Variants of a minibinder against D-aminoacyl-tRNA deacylase

Target, D-aminoacyl-tRNA deacylase from the Terrabacteria group: MRALVQRVNCAQVFIDDDTDKTLAGIISGEPNRAIEKGIVVLLGVGHNDREEDAHRLWRKISSLRIFEDDTHKTNLSLAEVNAQALIVSQFTLFADVSHGRRPSFARSASQEQALSLYRFFCKQVIDTLPSAAFGEFGADMRIALENDGPFTIWIDTDEL

Starting binder and first baseline: GKSTRSFRQELFITIKEEFKSGLLLLIKIFGKNPEVELEVLHVEFKGEKYYILIIRSTTIFEN

Structure prediction before any mutation:
């Protein structure tokens, strides 16, 4: 199971479709889901993933010491600073072009498997972080976020 | 067989110029996927310079 984790000052998800595609429209529209200081988690589910992978992934993410303490050192986790998380499915994290010119999603899950494990992952998140927000699996989404520093972190449970 | 379903994501990431390393890493990760379109804008807001990375993706499920 793969995640791209980005520390943010804020993030918003807009689930209403194509009526306004401009950045100004995204900011001025009614966002369906939003967070302030926290992380955005882009989640990719692979075809060999299990519930154990979702659990391991969230435990790893939630324990990352990427938030500053009173001495301006990154010693604190999400819970220690009362930060939020926004979870969004991102199937493109399993793109593989190694087998020719045509992109391959052979390592990605089916839609049904991906939805099941996405829901299980989100359950782990909300049980430990009640302030979490979520995108909508399989919906057309526009996501706006403000990156907070160099904390762009790639995690693959196959490498843990 | 059933039709394919597609859904689209647009990701707008605002990055302070001093954090260009984060921009480059995101481009590296997403740039591997030919189904992903990347656009970078360089803008100024309230006296500070930013990158806006726009990531457009389409996912197709076979049903």
């Amino acid at each position: 199971m793969r995640a791209l984790v980005q520390r943010v000052n804020c993030a918003q998800v807009f689930i209403d479709d194509d009526t306004d595609k401009t950045l100004a429209g995204i900011i001025s529209g009614e966002p369906n889901r939003a967070i302030e200081k926290g992380i955005v988690v882009l989640l990719g589910v692979g075809h060999n993933d299990r519930e154990e992978d979702a659990h391991r992934l969230w435990r790893k993410i939630s324990s990352l010491r990427i938030f500053e303490d009173d001495t301006h050192k990154t010693n604190l986790s999400l819970a220690e600073v009362n930060a939020q998380a926004l979870i969004v499915s991102q199937f493109t994290l399993f793109a593989d072009v190694s087998h020719g010119r045509r992109p391959s999603f052979a390592r990605s899950a089916s839609q049904e498997q991906a939805l099941s494990l996405y829901r299980f992952f989100c359950k782990q998140v909300i049980d430990t972080l009640p302030s979490a927000a979520f995108g909508e699996f399989g919906a057309d989404m526009r996501i706006a976020l403000e990156n907070d520093g160099p904390f762009t972190i790639w995690i693959d449970t196959d490498e843990l | 067989g059933k039709s394919t379903r597609s859904f689209r994501q647009e990701l707008f990431i605002t990055i302070k110029e001093e954090f260009k390393s984060g921009l480059l890493l995101l481009i590296k990760i997403f740039g591997k996927n030919p189904e992903v379109e990347l656009e970078v804008l360089h803008v100024e807001f309230k006296g500070e310079k930013y990158y806006i990375l726009i990531i457009r993706s389409t996912t197709i499920f076979e049903n």

All structures and binding outcomes are computational estimates, and none has been measured.

Mutant 1. L26N replaces a leucine in the binder's helix that rests against target L4 and T152. Following this replacement, the target is predicted to be bound far worse than by the baseline. No reliable binding mode emerges, probably because a polar amide is poorly suited to this largely nonpolar contact.

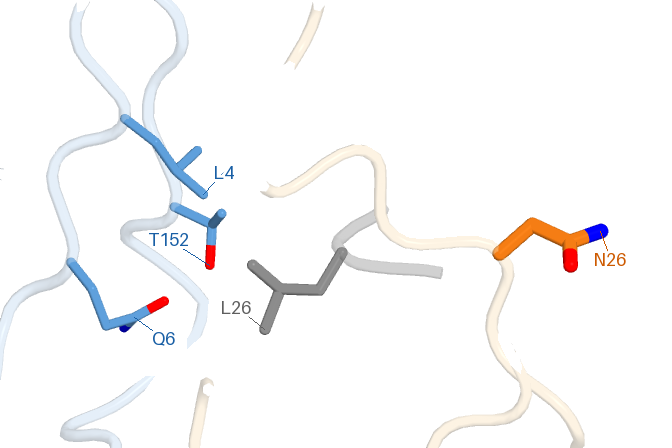
L26N on the baseline pose near target L4, Q6 and T152, with the old side chain gray, the new orange and target residues blue. Each close-up shows one of several predicted models, with close polar atoms joined by dashes; a bond that most other predictions lack is treated as absent in the text.

Mutant 2. E10V+N33H alters E10, a first-strand residue that pairs with the backbone of target M141 and I143 and touches R142, and loop residue N33, which touches target A95. For predicted binding, the combination is strongly detrimental. V10 keeps the pairing but loses target R142, while H33 trades target A95 for packing and a hydrogen bond at T92. Removing an acid beside an arginine may contribute, but neither replacement is isolated.

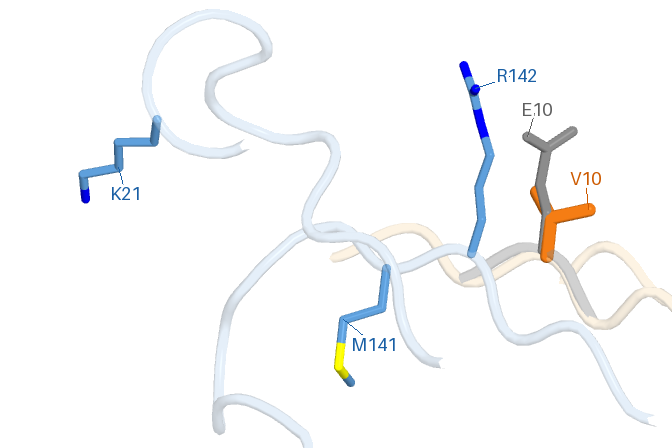
E10V beside target K21, M141 and R142.

Mutant 3. T59I changes a third-strand threonine lying against target F91. It has an essentially neutral influence on modelled binding and is not retained. I59 meets the same ring, suggesting that either β-branched side chain serves and the hydroxyl is dispensable.

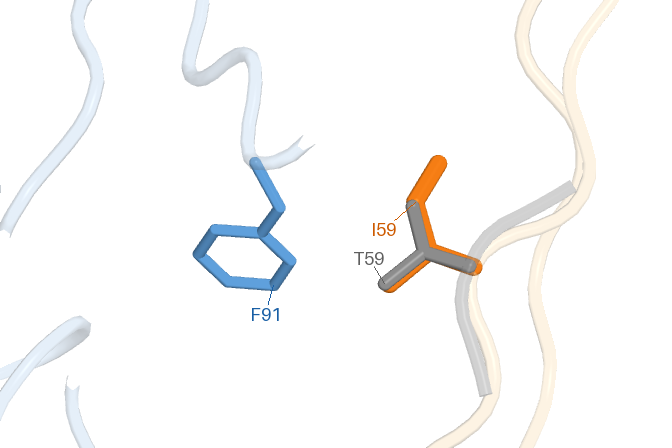
T59I beside target F91.

Mutant 4. R8Q+F12S changes two first-strand residues. The R8 backbone hydrogen-bonds to target D140 and M141, while F12 touches target L23 and A144 and pairs with I143 and L145. The target is expected to be bound far worse than by the baseline. Q8 only grazes target D140, and S12 now pairs with target M141 and I143. The strand has apparently slipped by two residues, through either replacement or both.

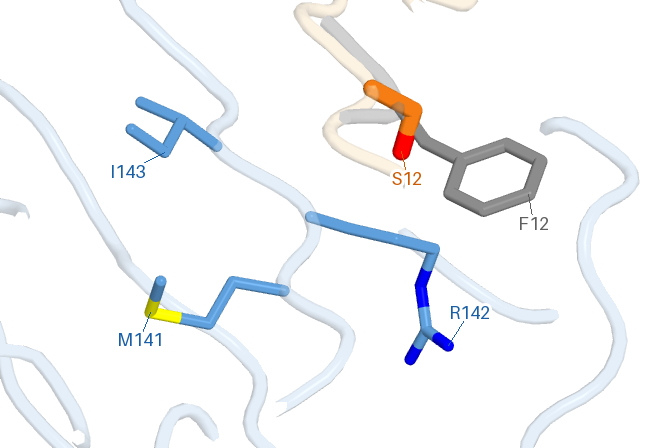
F12S near target M141, R142 and I143, with the baseline laid onto the new pose.

Mutant 5. L11N replaces a first-strand leucine that contacts target I143. For computed binding, it is highly detrimental. The binder cannot be placed with confidence, which suggests that the paired strands need a hydrophobic side chain here to support their backbone hydrogen bonds.

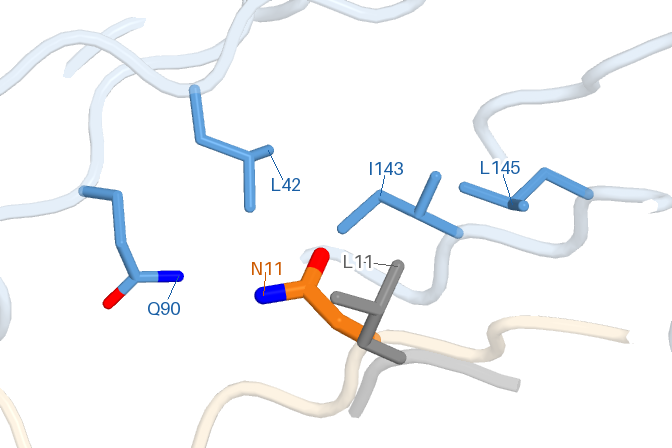
L11N on the baseline pose, among target L42, Q90, I143 and L145.

Mutant 6. E10D+F12M shortens the first-strand acid beside target R142 and replaces the ring against target L23 and A144. The pair disfavors predicted binding. Backbone pairing survives and D10 still reaches target R142, but M12 lacks the ring's packing. These contacts do not establish which replacement is responsible.

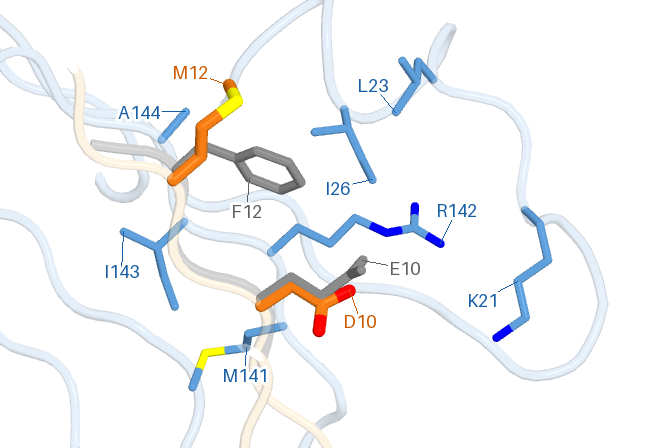
E10D and F12M near target L23, R142, I143 and A144.

Mutant 7. L11G+K32T removes the strand side chain against target I143 and replaces a helix lysine that only brushes target V97. Following these replacements, predicted binding is far weaker than the baseline's. No dependable complex forms in the model. Lost hydrophobic bulk at position 11 would agree with L11N, although K32T may contribute.

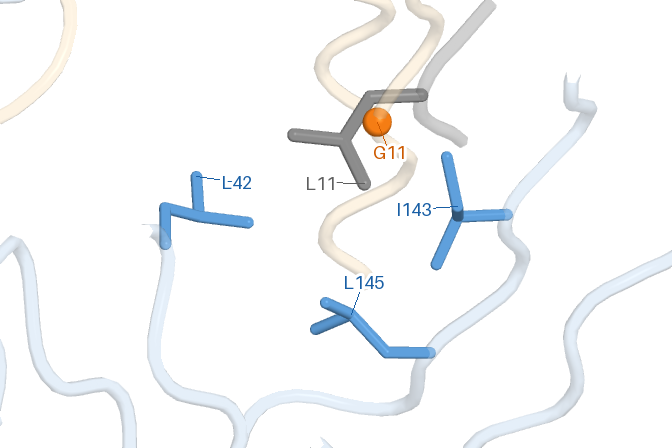
L11G on the baseline pose, near target L42, I143 and L145.

Mutant 8. S6T+F12Y changes a first-strand serine at the fringe of target D140 and adds a hydroxyl to the ring against target L23 and A144. For modelled binding, the pair is about neutral, and the baseline stands. T6 remains peripheral, Y12 keeps the pairing while touching target R142 and A144, and binder R8 gains a salt bridge to target D140. Position 12 appears to accept either aromatic residue.

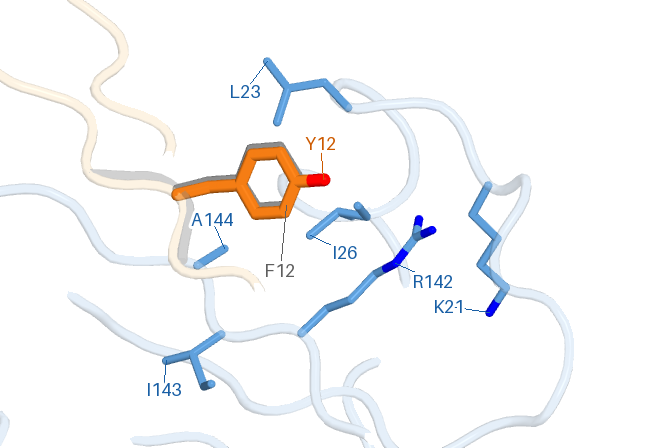
F12Y beside target L23, R142 and A144.

Mutant 9. L11E+T14I replaces the leucine against target I143 and a threonine further along the strand that pairs with target L145 and N147. The combination strongly disfavors computed binding. No credible placement is found. Burying a charge at position 11 is a likely cause, given the other failures there, and the effect of T14I remains unresolved.

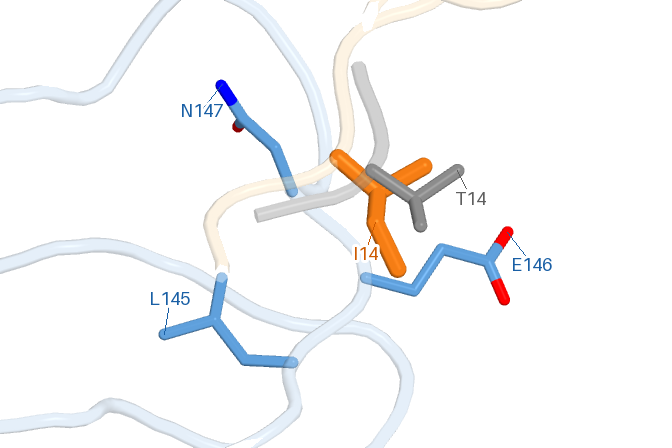
T14I on the baseline pose, beside target L145, E146 and N147.

Mutant 10. F7A+F12Y changes two first-strand phenylalanines, one against target F91 and G138, the other against target L23 and A144. The target is predicted to be bound better, and this mutant becomes the baseline. A7 touches only target G138, Y12 retains only its backbone pairing, and binder R5 gains a hydrogen bond to the target G138 backbone. Because F12Y is neutral alongside S6T, F7A is the likelier contributor, perhaps by relieving crowding.

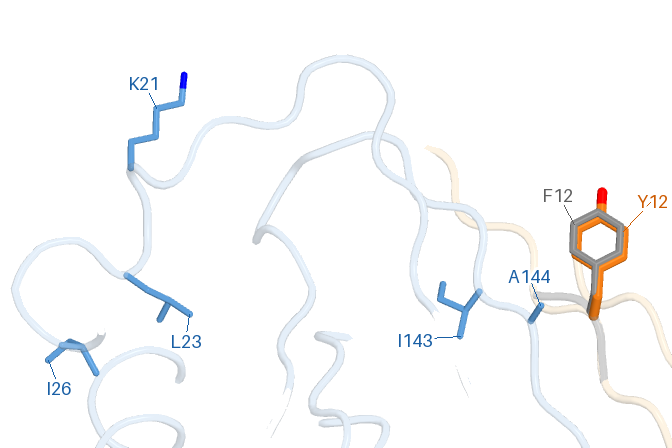
F12Y near target L23, I143 and A144.

Mutant 11. L11I+E62Q alters the strand leucine, now against target L42 and I143, and a third-strand glutamate that scarcely reaches target Q111. For predicted binding, the pair is beneficial, and both replacements enter the baseline. I11 keeps both contacts, whereas Q62 has no persistent partner. Binder R8 gains a salt bridge to target D140, and binder Y12 and I13 reach target A144 and Q6, respectively. Isoleucine may steady the strand while preserving hydrophobic packing, though its effect cannot be separated from E62Q.

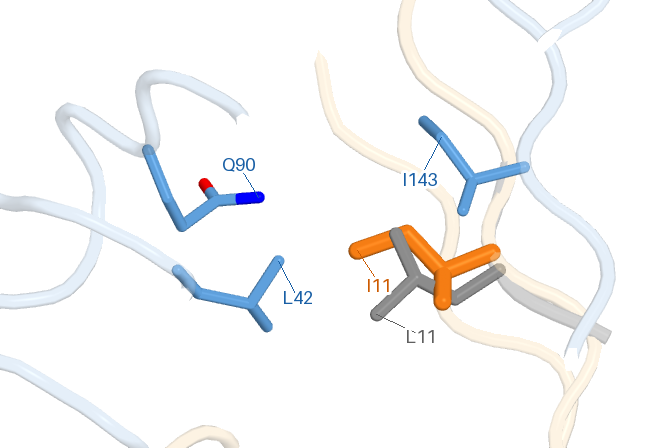
L11I among target L42, Q90 and I143.

Mutant 12. I13Y+L25A enlarges a strand residue touching target Q6 and L145 and trims a helix residue touching target T152. Together they have little influence on expected binding and are not kept. Y13 retains both neighbors, A25 loses contact, and binder E10 gains a salt bridge to target R142. Both positions may be tolerant, or gains and losses may cancel.

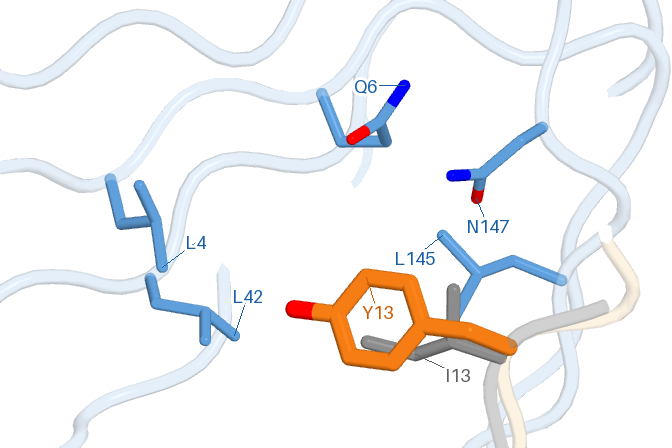
I13Y near target Q6, L145 and N147.

Mutant 13. G22D adds a side chain to a helix position that hardly touches target T152. Following this replacement, the target is predicted to be bound better, and G22D joins the baseline. D22 hydrogen-bonds to target N147 and T152 and to the backbone of F151 and T152, and lies against target P150. The short carboxylate probably fills a vacant polar niche, fastening the helix to the target.

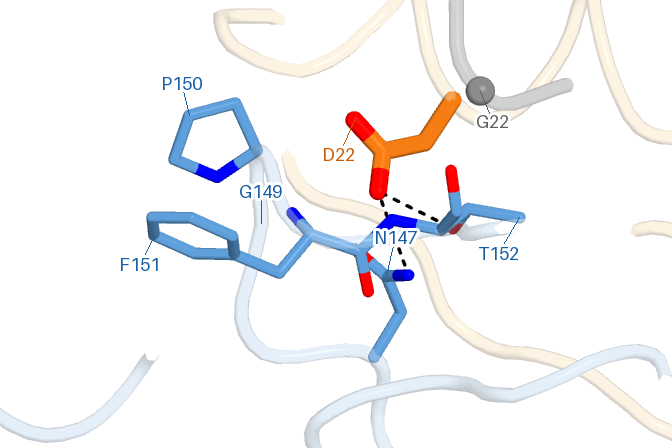
G22D among target N147, P150, F151 and T152.

Mutant 14. I13T+F61S replaces the first-strand isoleucine against target L145 and a third-strand ring against target F91, Q111 and G138. For modelled binding, the pair is detrimental, and the baseline stands. T13 still meets target L145, but S61 retains only target G138. Lost aromatic packing is a plausible cause, although greater polarity at position 13 may also matter.

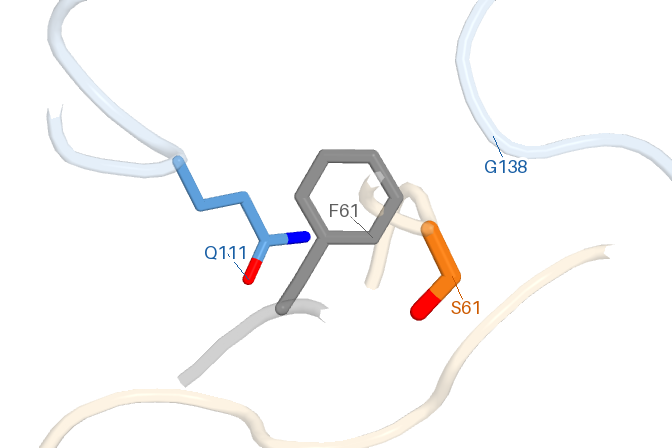
F61S near target Q111 and G138, with the baseline laid onto the new pose.

Mutant 15. R5Q+D22F replaces the strand arginine bonded to the target G138 backbone and the helix aspartate bonded to target N147, F151 and T152. The combination strongly disfavors predicted binding. Those hydrogen bonds vanish, Q5 merely skims target Q111, and F22 rests on target G149 and P150. The binder shifts, losing helix contacts with target Q6, T152 and W154. The polar niche probably cannot accommodate a phenyl ring, though R5Q may share responsibility.

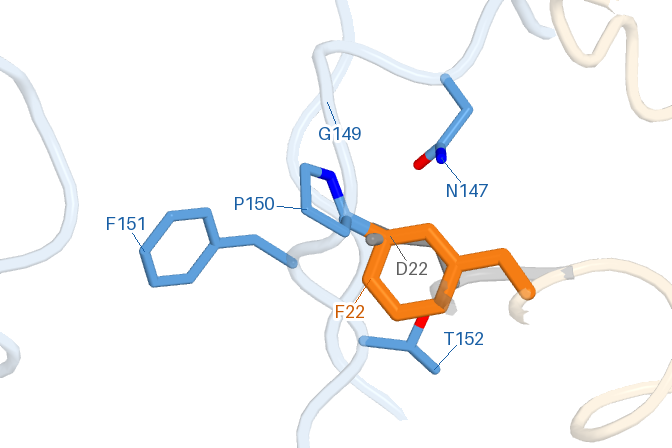
D22F near target N147, G149, P150 and T152.

Mutant 16. F19Y+L25I changes a loop ring against target G149 and P150 and the helix leucine against target T152. The target is expected to be bound about as well as by the baseline, which is retained. Both residues keep their contacts, and Y19 adds a hydrogen bond to the target G149 backbone, which may only offset lost bonds to water.

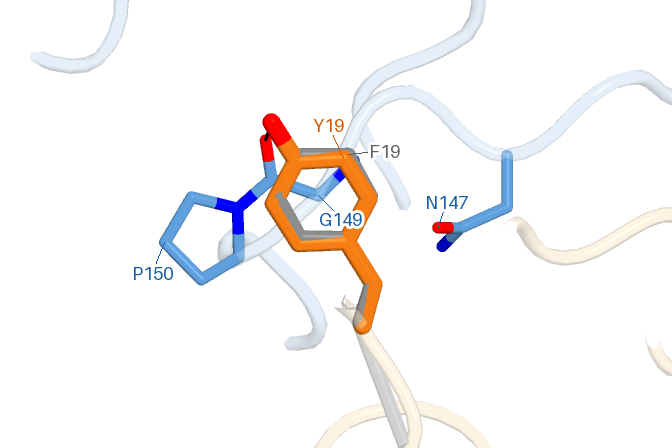
F19Y beside target N147, G149 and P150.

The best design is mutant 13, which carries F7A+L11I+F12Y+G22D+E62Q and is predicted to bind far better than the starting binder, with a confidently modelled interface. Its sequence is: GKSTRSARQEIYITIKEEFKSDLLLLIKIFGKNPEVELEVLHVEFKGEKYYILIIRSTTIFQN

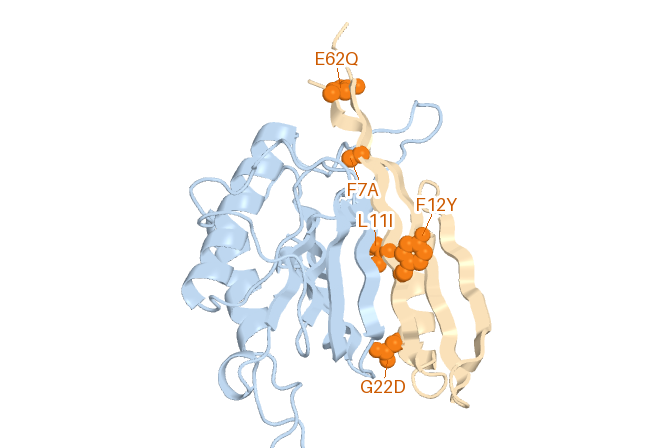
The final complex, with the target pale blue, the binder pale orange and side chains that differ from the start as orange spheres.

The predictions favor a binder whose positions 8, 10, 12 and 14 pair in register with the target backbone from M141 to N147. Position 11 needs a hydrophobic side chain against target L42 and I143, with isoleucine in the best design. An aromatic residue appears to suit position 12, and a small one position 7.

On the helix, the models favor aspartate at 22 for the niche formed by target N147, F151 and T152, and leucine at 26 against target L4 and T152. On the third strand, a ring at 61 against target F91 seems worth keeping, while positions 19, 25 and 59 across the binder tolerate conservative replacements.

Asparagine at 11 or 26 is the clearest predicted liability. Paired replacements also argue, less directly, against glycine or glutamate at 11, serine at 12 or 61, and a bulky ring at 22.